# Minibinder mutations at the interface with a bacterial WbuC cupin protein

The target is the bacterial cupin fold metalloprotein WbuC cupin domain-containing protein.

Target sequence: MLRIDNQIVEKLYLEAKHSPRKRSHYLLHKSHQDKVQRLLIGFVRGSFVEPHCHELPHQWESFFILEGNLKLTILDENNNIKSTEIIGLGTSIFAVEIQPNEIHSLECLSERALLLEIKEGPFDPSFAKKLI

Starting binder sequence: SPDERAARELLRKLDAVLEEAREAAKSGGDYEKFKRQVLALLDEYDQNKGGFDSPSLREIALKFFLIDEALVKAFPSPDERQAIRNLVADLR

This is the structural model for those sequences.
Amino acid sequence: MLRIDNQIVEKLYLEAKHSPRKRSHYLLHKSHQDKVQRLLIGFVRGSFVEPHCHELPHQWESFFILEGNLKLTILDENNNIKSTEIIGLGTSIFAVEIQPNEIHSLECLSERALLLEIKEGPFDPSFAKKLI
Amino acid sequence: SPDERAARELLRKLDAVLEEAREAAKSGGDYEKFKRQVLALLDEYDQNKGGFDSPSLREIALKFFLIDEALVKAFPSPDERQAIRNLVADLR
């Protein structure tokens, strides 16, 4: 049994703080071949995940916000904003599911935020996220 | 073009690191050196990716994941393996 505890989470935030991207990842699955891929993402304030999507028809992503707040932006193919929402603690939106080809970005608004990302495997490295 | 040159240069550096990582999977290597190299290439990628075309972006991402695969074989300790995988996970 793996416990996801304060040691893992505080290490994730420390790594995020010292990262140029202001975020850090912890993969819970063993390989790209796993059918259910899960990872934790620790963010610190100002981390910005650029607009992107996932191209393959099975590449949905569920985001569960475990701590803090993120600004989620949905965009169209011309990079125009379709919607903007604040998600996470203290909001009515604690989870979202991003559909294949749905263009989105994330920004960390709180001092720190913790996200659980769930996606369908296998991961094909030739079809990593598509930047806009 | 400058963007095409930047992509080719990054791909050349990634190929060099990939070759070194595959050799380290056979004969061992310096984990901290590889970590610094991967972080530097990720930074170079971040600074330049806005100018790269889609084929270049795909090829660059693939090479990062190939390097990850080789480094996981080279450094099988649970902590090292997790740290290497975490470095490139942002590109998924």
């Amino acid at each position: 049994m793996l416990r996801i505890d304060n040691q893992i989470v505080e290490k994730l935030y420390l790594e995020a703080k010292h990262s140029p991207r202001k975020r850090s990842h912890y993969l819970l699955h063993k390989s790209h071949q796993d059918k259910v891929q899960r990872l934790l993402i620790g963010f610190v304030r100002g981390s910005f995940v650029e607009p992107h999507c996932h191209e393959l028809p099975h590449q949905w992503e569920s985001f569960f916000i475990l701590e803090g707040n993120l600004k989620l932006t949905i965009l169209d193919e011309n990079n125009n904003i379709k919607s903007t929402e604040i998600i996470g603690l203290g909001t009515s939106i604690f989870a979202v599911e991003i559909q294949p080809n749905e263009i989105h970005s994330l920004e960390c608004l709180s001092e720190r935020a913790l996200l659980l990302e769930i996606k369908e495997g296998p991961f094909d490295p030739s079809f990593a996220k598509k930047l806009i | 073009s400058p963007d095409e040159r930047a992509a080719r240069e990054l791909l050349r550096k990634l190929d060099a690191v990939l070759e070194e990582a595959r050799e380290a999977a056979k004969s061992g290597g310096d984990y901290e050196k590889f970590k610094r190299q991967v972080l530097a290439l990720l930074d170079e990628y971040d600074q330049n990716k806005g100018g790269f075309d889609s084929p270049s972006l795909r090829e660059i991402a693939l090479k990062f994941f190939l390097i990850d695969e080789a480094l996981v074989k080279a450094f099988p300790s649970p902590d090292e393996r997790q740290a290497i995988r975490n470095l490139v996970a942002d590109l998924r």

All structures and binding outcomes here are computed, and none has been measured.

## Helix 4, helix 3 and the C-terminus

In step 1, the binder mutation D90S plausibly makes the predicted interface less stable, and it is not kept. On helix 4, D90 forms salt bridges with target R21, R23 and K129 and rests against target H25. Serine hydrogen-bonds to target R21 but gives up the salt bridges and the histidine contact, suggesting that this basic patch prefers a negative charge.

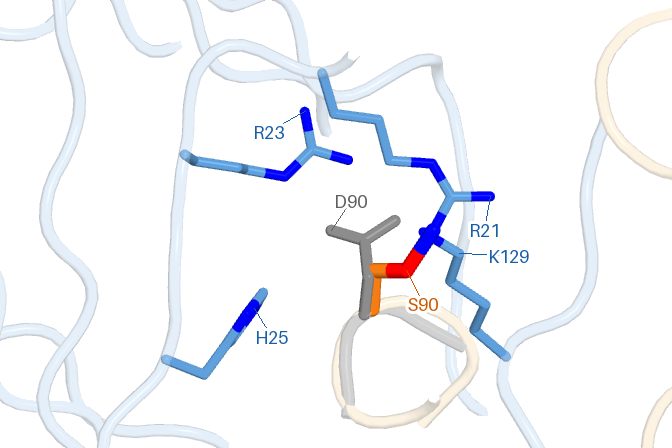
D90S with target R21, R23, H25 and K129, showing the old side chain in gray, the new one in orange and target residues in blue. Throughout, dashed lines are the polar contacts of just the one model drawn; the text counts only contacts that most of the models share.

Step 2 combines F65M, A89Y and R92S, which greatly weaken predicted binding. In the starting design, which remains the current lead, F65 on helix 3 covers target F123 and P125, A89 meets target H25, and the terminal R92 reaches target Q37, F123 and K129. The variant cannot be placed reliably on the target, so contacts do not reveal which mutation is responsible.

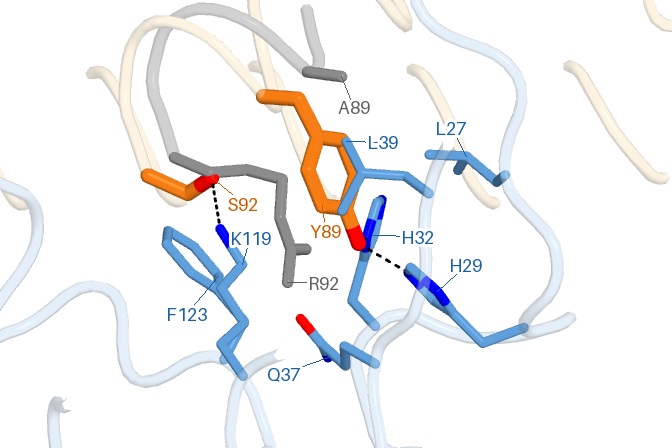
R92S and A89Y near target L27, Q37, K119 and F123.

In step 3, computed binding with S54Q, A61V and R92M improves, and this design becomes the current lead. Unlike serine, Q54 on helix 3 reaches target K130 and hydrogen-bonds to the backbone of target L131. Binder position 61 still only grazes target A128. M92 keeps arginine's packing on target F123 and its backbone hydrogen bond with target K129. It loses a hydrogen bond to target Q37 but removes a positive charge beside target K119. Both the added contacts and the reduced repulsion may contribute.

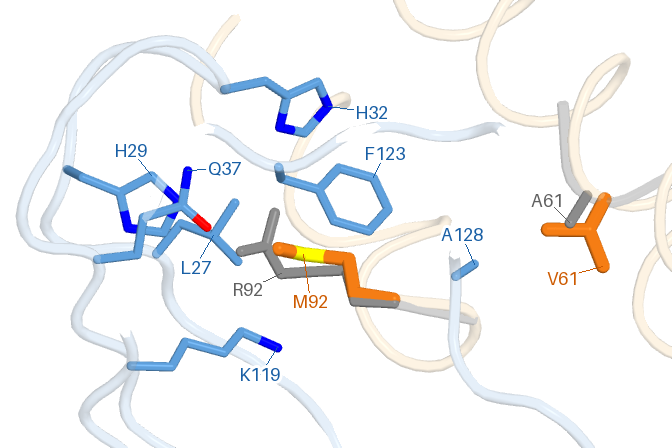
R92M and A61V near target Q37, K119, F123 and A128.

Applied to the current lead in step 4, R85E and D90P strongly disfavor modelled binding and are dropped. On helix 4, position 85 trades a hydrogen bond to the backbone of target K30 for one to target H32. P90 loses the salt bridges to target R21, R23 and K129, and proline may also strain the helix. The effects of the two mutations cannot be separated.

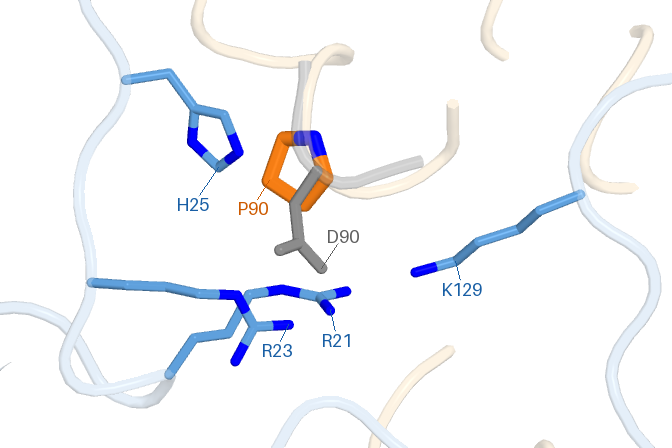
D90P with target R21, R23, H25 and K129.

After R58Y, N86Y and D90W in step 5, the interface is predicted to be far less stable, and the current lead stands. The original side chains all make polar contacts: R58 with target E55, N86 with the backbone of target H25 and L27, and D90 with the basic patch. Bulky aromatics probably replace these poorly, although the variant has no dependable modelled position to confirm this.

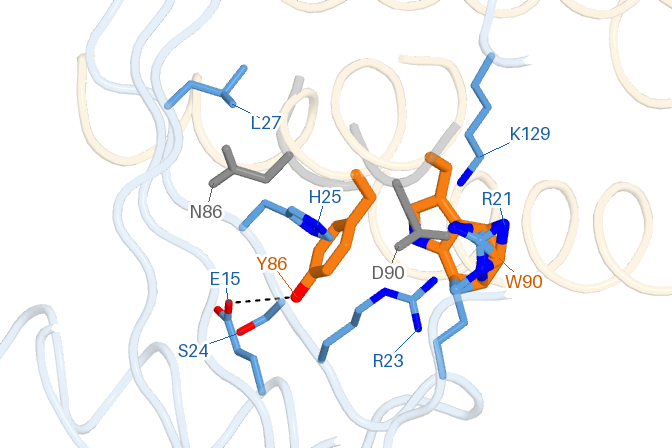
D90W and N86Y near target R21, R23, H25, L27 and K129.

In step 6, M92F greatly weakens computed binding and is discarded. Phenylalanine still lies against target F123 and adds contact with target H32, but the backbone hydrogen bond with target K129 gives way to one with target K119. The rigid ring may pull the binder's terminus out of position, at a cost that extra contacts do not repay.

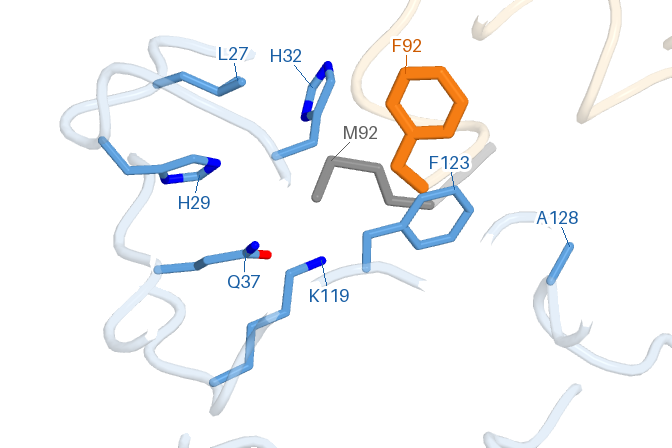
M92F with target H32, K119 and F123.

## Around target H32, F123 and P125

Predicted binding with D68E improves in step 7, and the mutation joins the current lead. On helix 3, D68 hardly reaches target H32, whereas E68 rests against it and forms a hydrogen bond. Binder N86 also gains contact with target Y26. Since the charge is unchanged, the benefit probably comes from the reach of glutamate's extra methylene group.

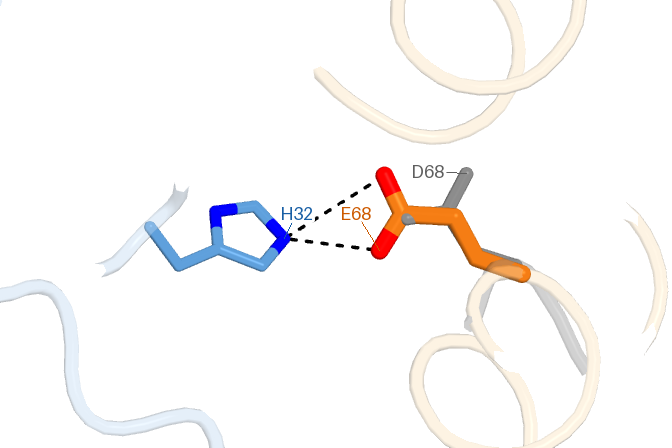
D68E beside target H32.

In step 8, D43P and F65L together disfavor modelled binding, and neither is retained. On helix 2, D43 only brushes target P20, and proline makes no persistent contact. L65 keeps target F123 and P125 but loses the contact that phenylalanine makes with target H32. Either the smaller side chain or a proline disturbing helix 2 could account for the decline.

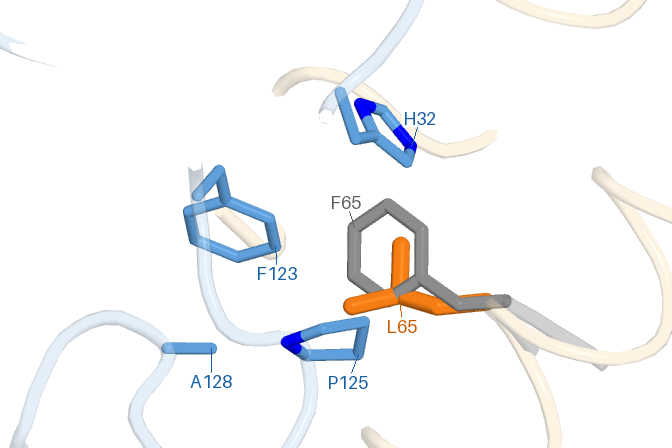
F65L with target H32, F123 and P125.

Step 9 applies M92F with E68 now present, and the computed interface is plausibly less stable, so M92 stays. Both side chains contact target H32 and F123, leaving the ring with no new partner, and the backbone hydrogen bond with target K129 again disappears. Flexible methionine appears to fit this site better in both backgrounds.

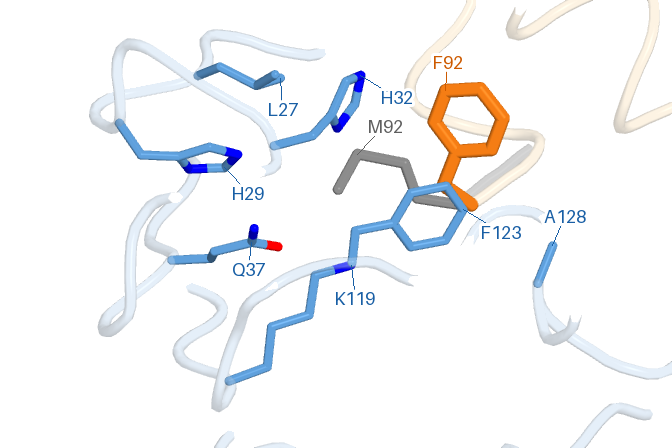
M92F near target H32, Q37, K119 and F123.

In step 10, L62Y and F65M weaken predicted binding and are set aside. Both helix 3 positions keep their partners: target P125 for position 62, and target H32, F123 and P125 for position 65. Binder M92 loses its backbone hydrogen bond with target K129, while binder Q54 and V61 gain contacts. These mixed changes offer no clear explanation.

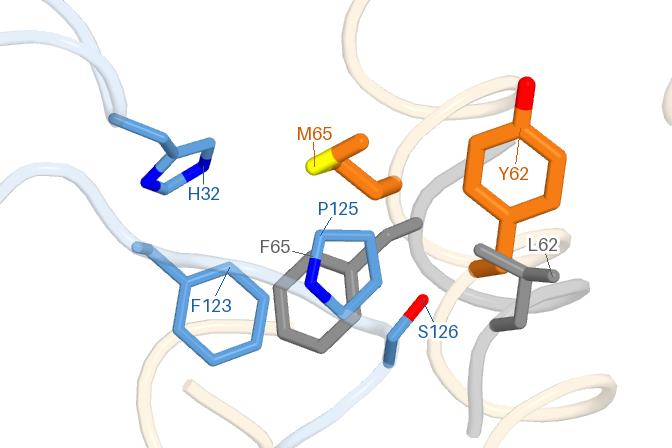
F65M and L62Y with target H32, F123, P125 and S126.

## Helix 3 and the target's C-terminal loop

Applied in step 11, L57R and V72L favor modelled binding, and both enter the current lead. R57 lies against target L131 as leucine does, and position 72 has no lasting target contact with either side chain. Elsewhere, binder D43 gains a salt bridge to target R21 as binder D90 loses its own, binder R85 gains packing on target K30, and binder D46 comes near the like-charged target E50. The benefit may be indirect and cannot be assigned to either mutation.

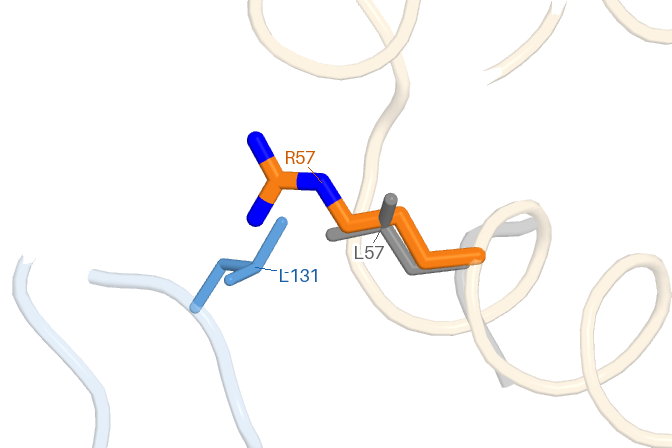
L57R beside target L131.

After R58K and L62V in step 12, the predicted interface is about as stable as before, and the current lead is unchanged. K58 gives up arginine's salt bridge with target E55 but touches target S126 and hydrogen-bonds to its backbone. V62 keeps target P125 and also meets target S126. The gains and losses may roughly cancel.

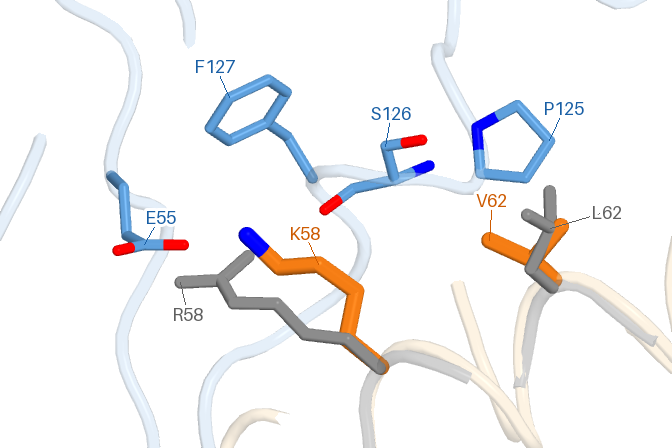
R58K and L62V with target E55, P125, S126 and F127.

In step 13, Q47E, L62V and E80D leave computed binding essentially unchanged and are not adopted. Position 47 on helix 2 and position 80 on helix 4 do not consistently touch the target before or after. V62 again spans target P125 and S126, while binder Q54 loses its contacts with target K130 and L131. Valine seems an adequate substitute for leucine here.

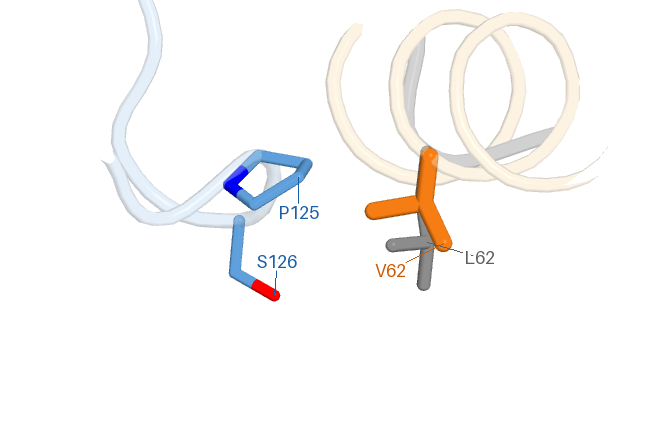
L62V beside target P125 and S126.

Modelled binding with Q47E, L62V and A83G holds in step 14, so the current lead stays. V62 makes the same added contact with target S126, and binder positions 47 and 83 remain without a regular target partner. The hydrogen bonds from binder Q54 and M92 to the target backbone are lost with little effect. Losing the terminal bond may therefore be only part of the explanation for M92F.

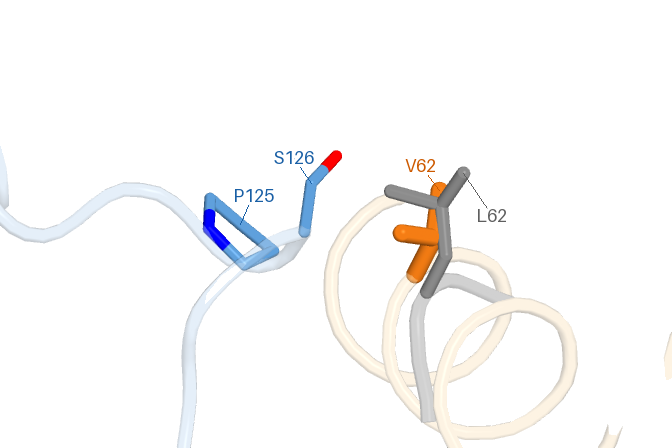
L62V with target P125 and S126.

## Helices 4 and 2 around target R21 and H25

In step 15, A89Y, D90E and M92V disfavor predicted binding and are not carried forward. Where alanine touches only target H25, Y89 also reaches target L27, H29 and L39 and hydrogen-bonds to target K119. E90 forms salt bridges with target R23 and K129, and V92 keeps target F123 but loses target H32. Binder N86 loses its hydrogen bond to the backbone of target L27. The larger side chains may displace helix 4, although no single mutation is isolated.

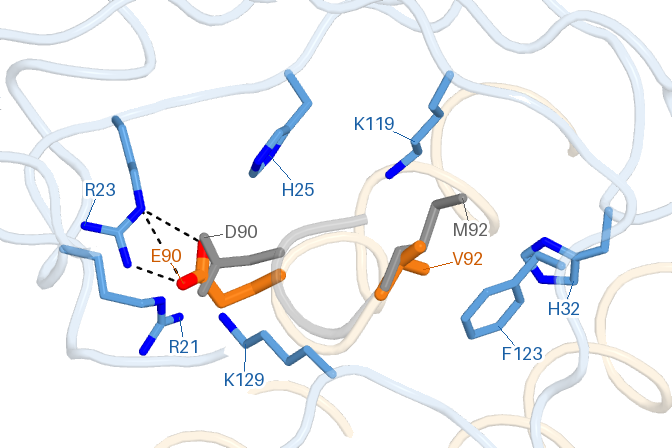
M92V and D90E near target R21, R23, H32, F123 and K129.

After K49R and R85I in step 16, the computed interface is plausibly less stable, and the current lead is retained. On helix 2, R49 preserves lysine's salt bridge with target E50 and contact with target L131, but brings positive charge near target R21. I85 touches only target L27, losing arginine's packing on target K30 and S31 and its hydrogen bonds to target H29 and the K30 backbone. Repulsion and lost polar contacts could each contribute.

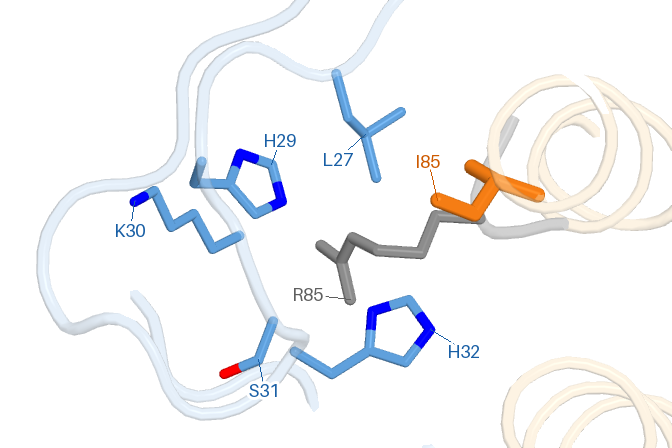
R85I with target L27, H29, K30 and S31.

## The whole interface

The best design overall comes from step 11 and carries S54Q, L57R, A61V, D68E, V72L and R92M. Its interface is modelled with confidence, and its predicted binding is far better than that of the starting design.

Final binder sequence: SPDERAARELLRKLDAVLEEAREAAKSGGDYEKFKRQVLALLDEYDQNKGGFDQPSRREIVLKFFLIEEALLKAFPSPDERQAIRNLVADLM

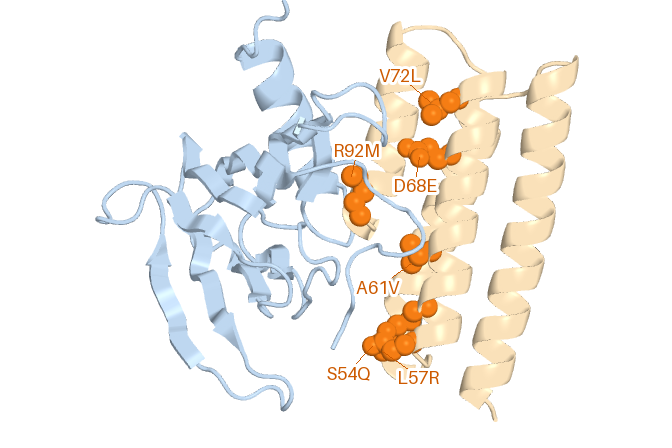
The final complex, with the target in pale blue, the binder in pale orange and side chains that differ from the start as orange spheres.

The predictions favor a binder whose helix 4 meets the target with polar side chains: aspartate at 90 for the basic patch around target R23, asparagine at 86 and glutamine at 82 for the backbone of the target's H25–L27 strand, and arginine at 85 for the loop that follows. A small alanine at 89 sits among them. On helix 2, acidic D43 and D46 pair with target R21, and K49 pairs with target E50.

Around target H32, F123 and P125, the predictions favor phenylalanine at binder position 65, leucine or valine at 62, flexible and uncharged methionine at 92, and glutamate over aspartate at 68. Binder Q54 and R57 cover the target's C-terminus, though their individual contributions are unresolved, and position 58 appears to accept arginine or lysine.

The clearest choices to avoid are serine at binder position 90 and phenylalanine at 92, each of which lowers predicted binding on its own. Combined mutations also argue, less directly, against prolines in the helices, bulky aromatics on the binding face of helix 4, and replacing F65 or R85.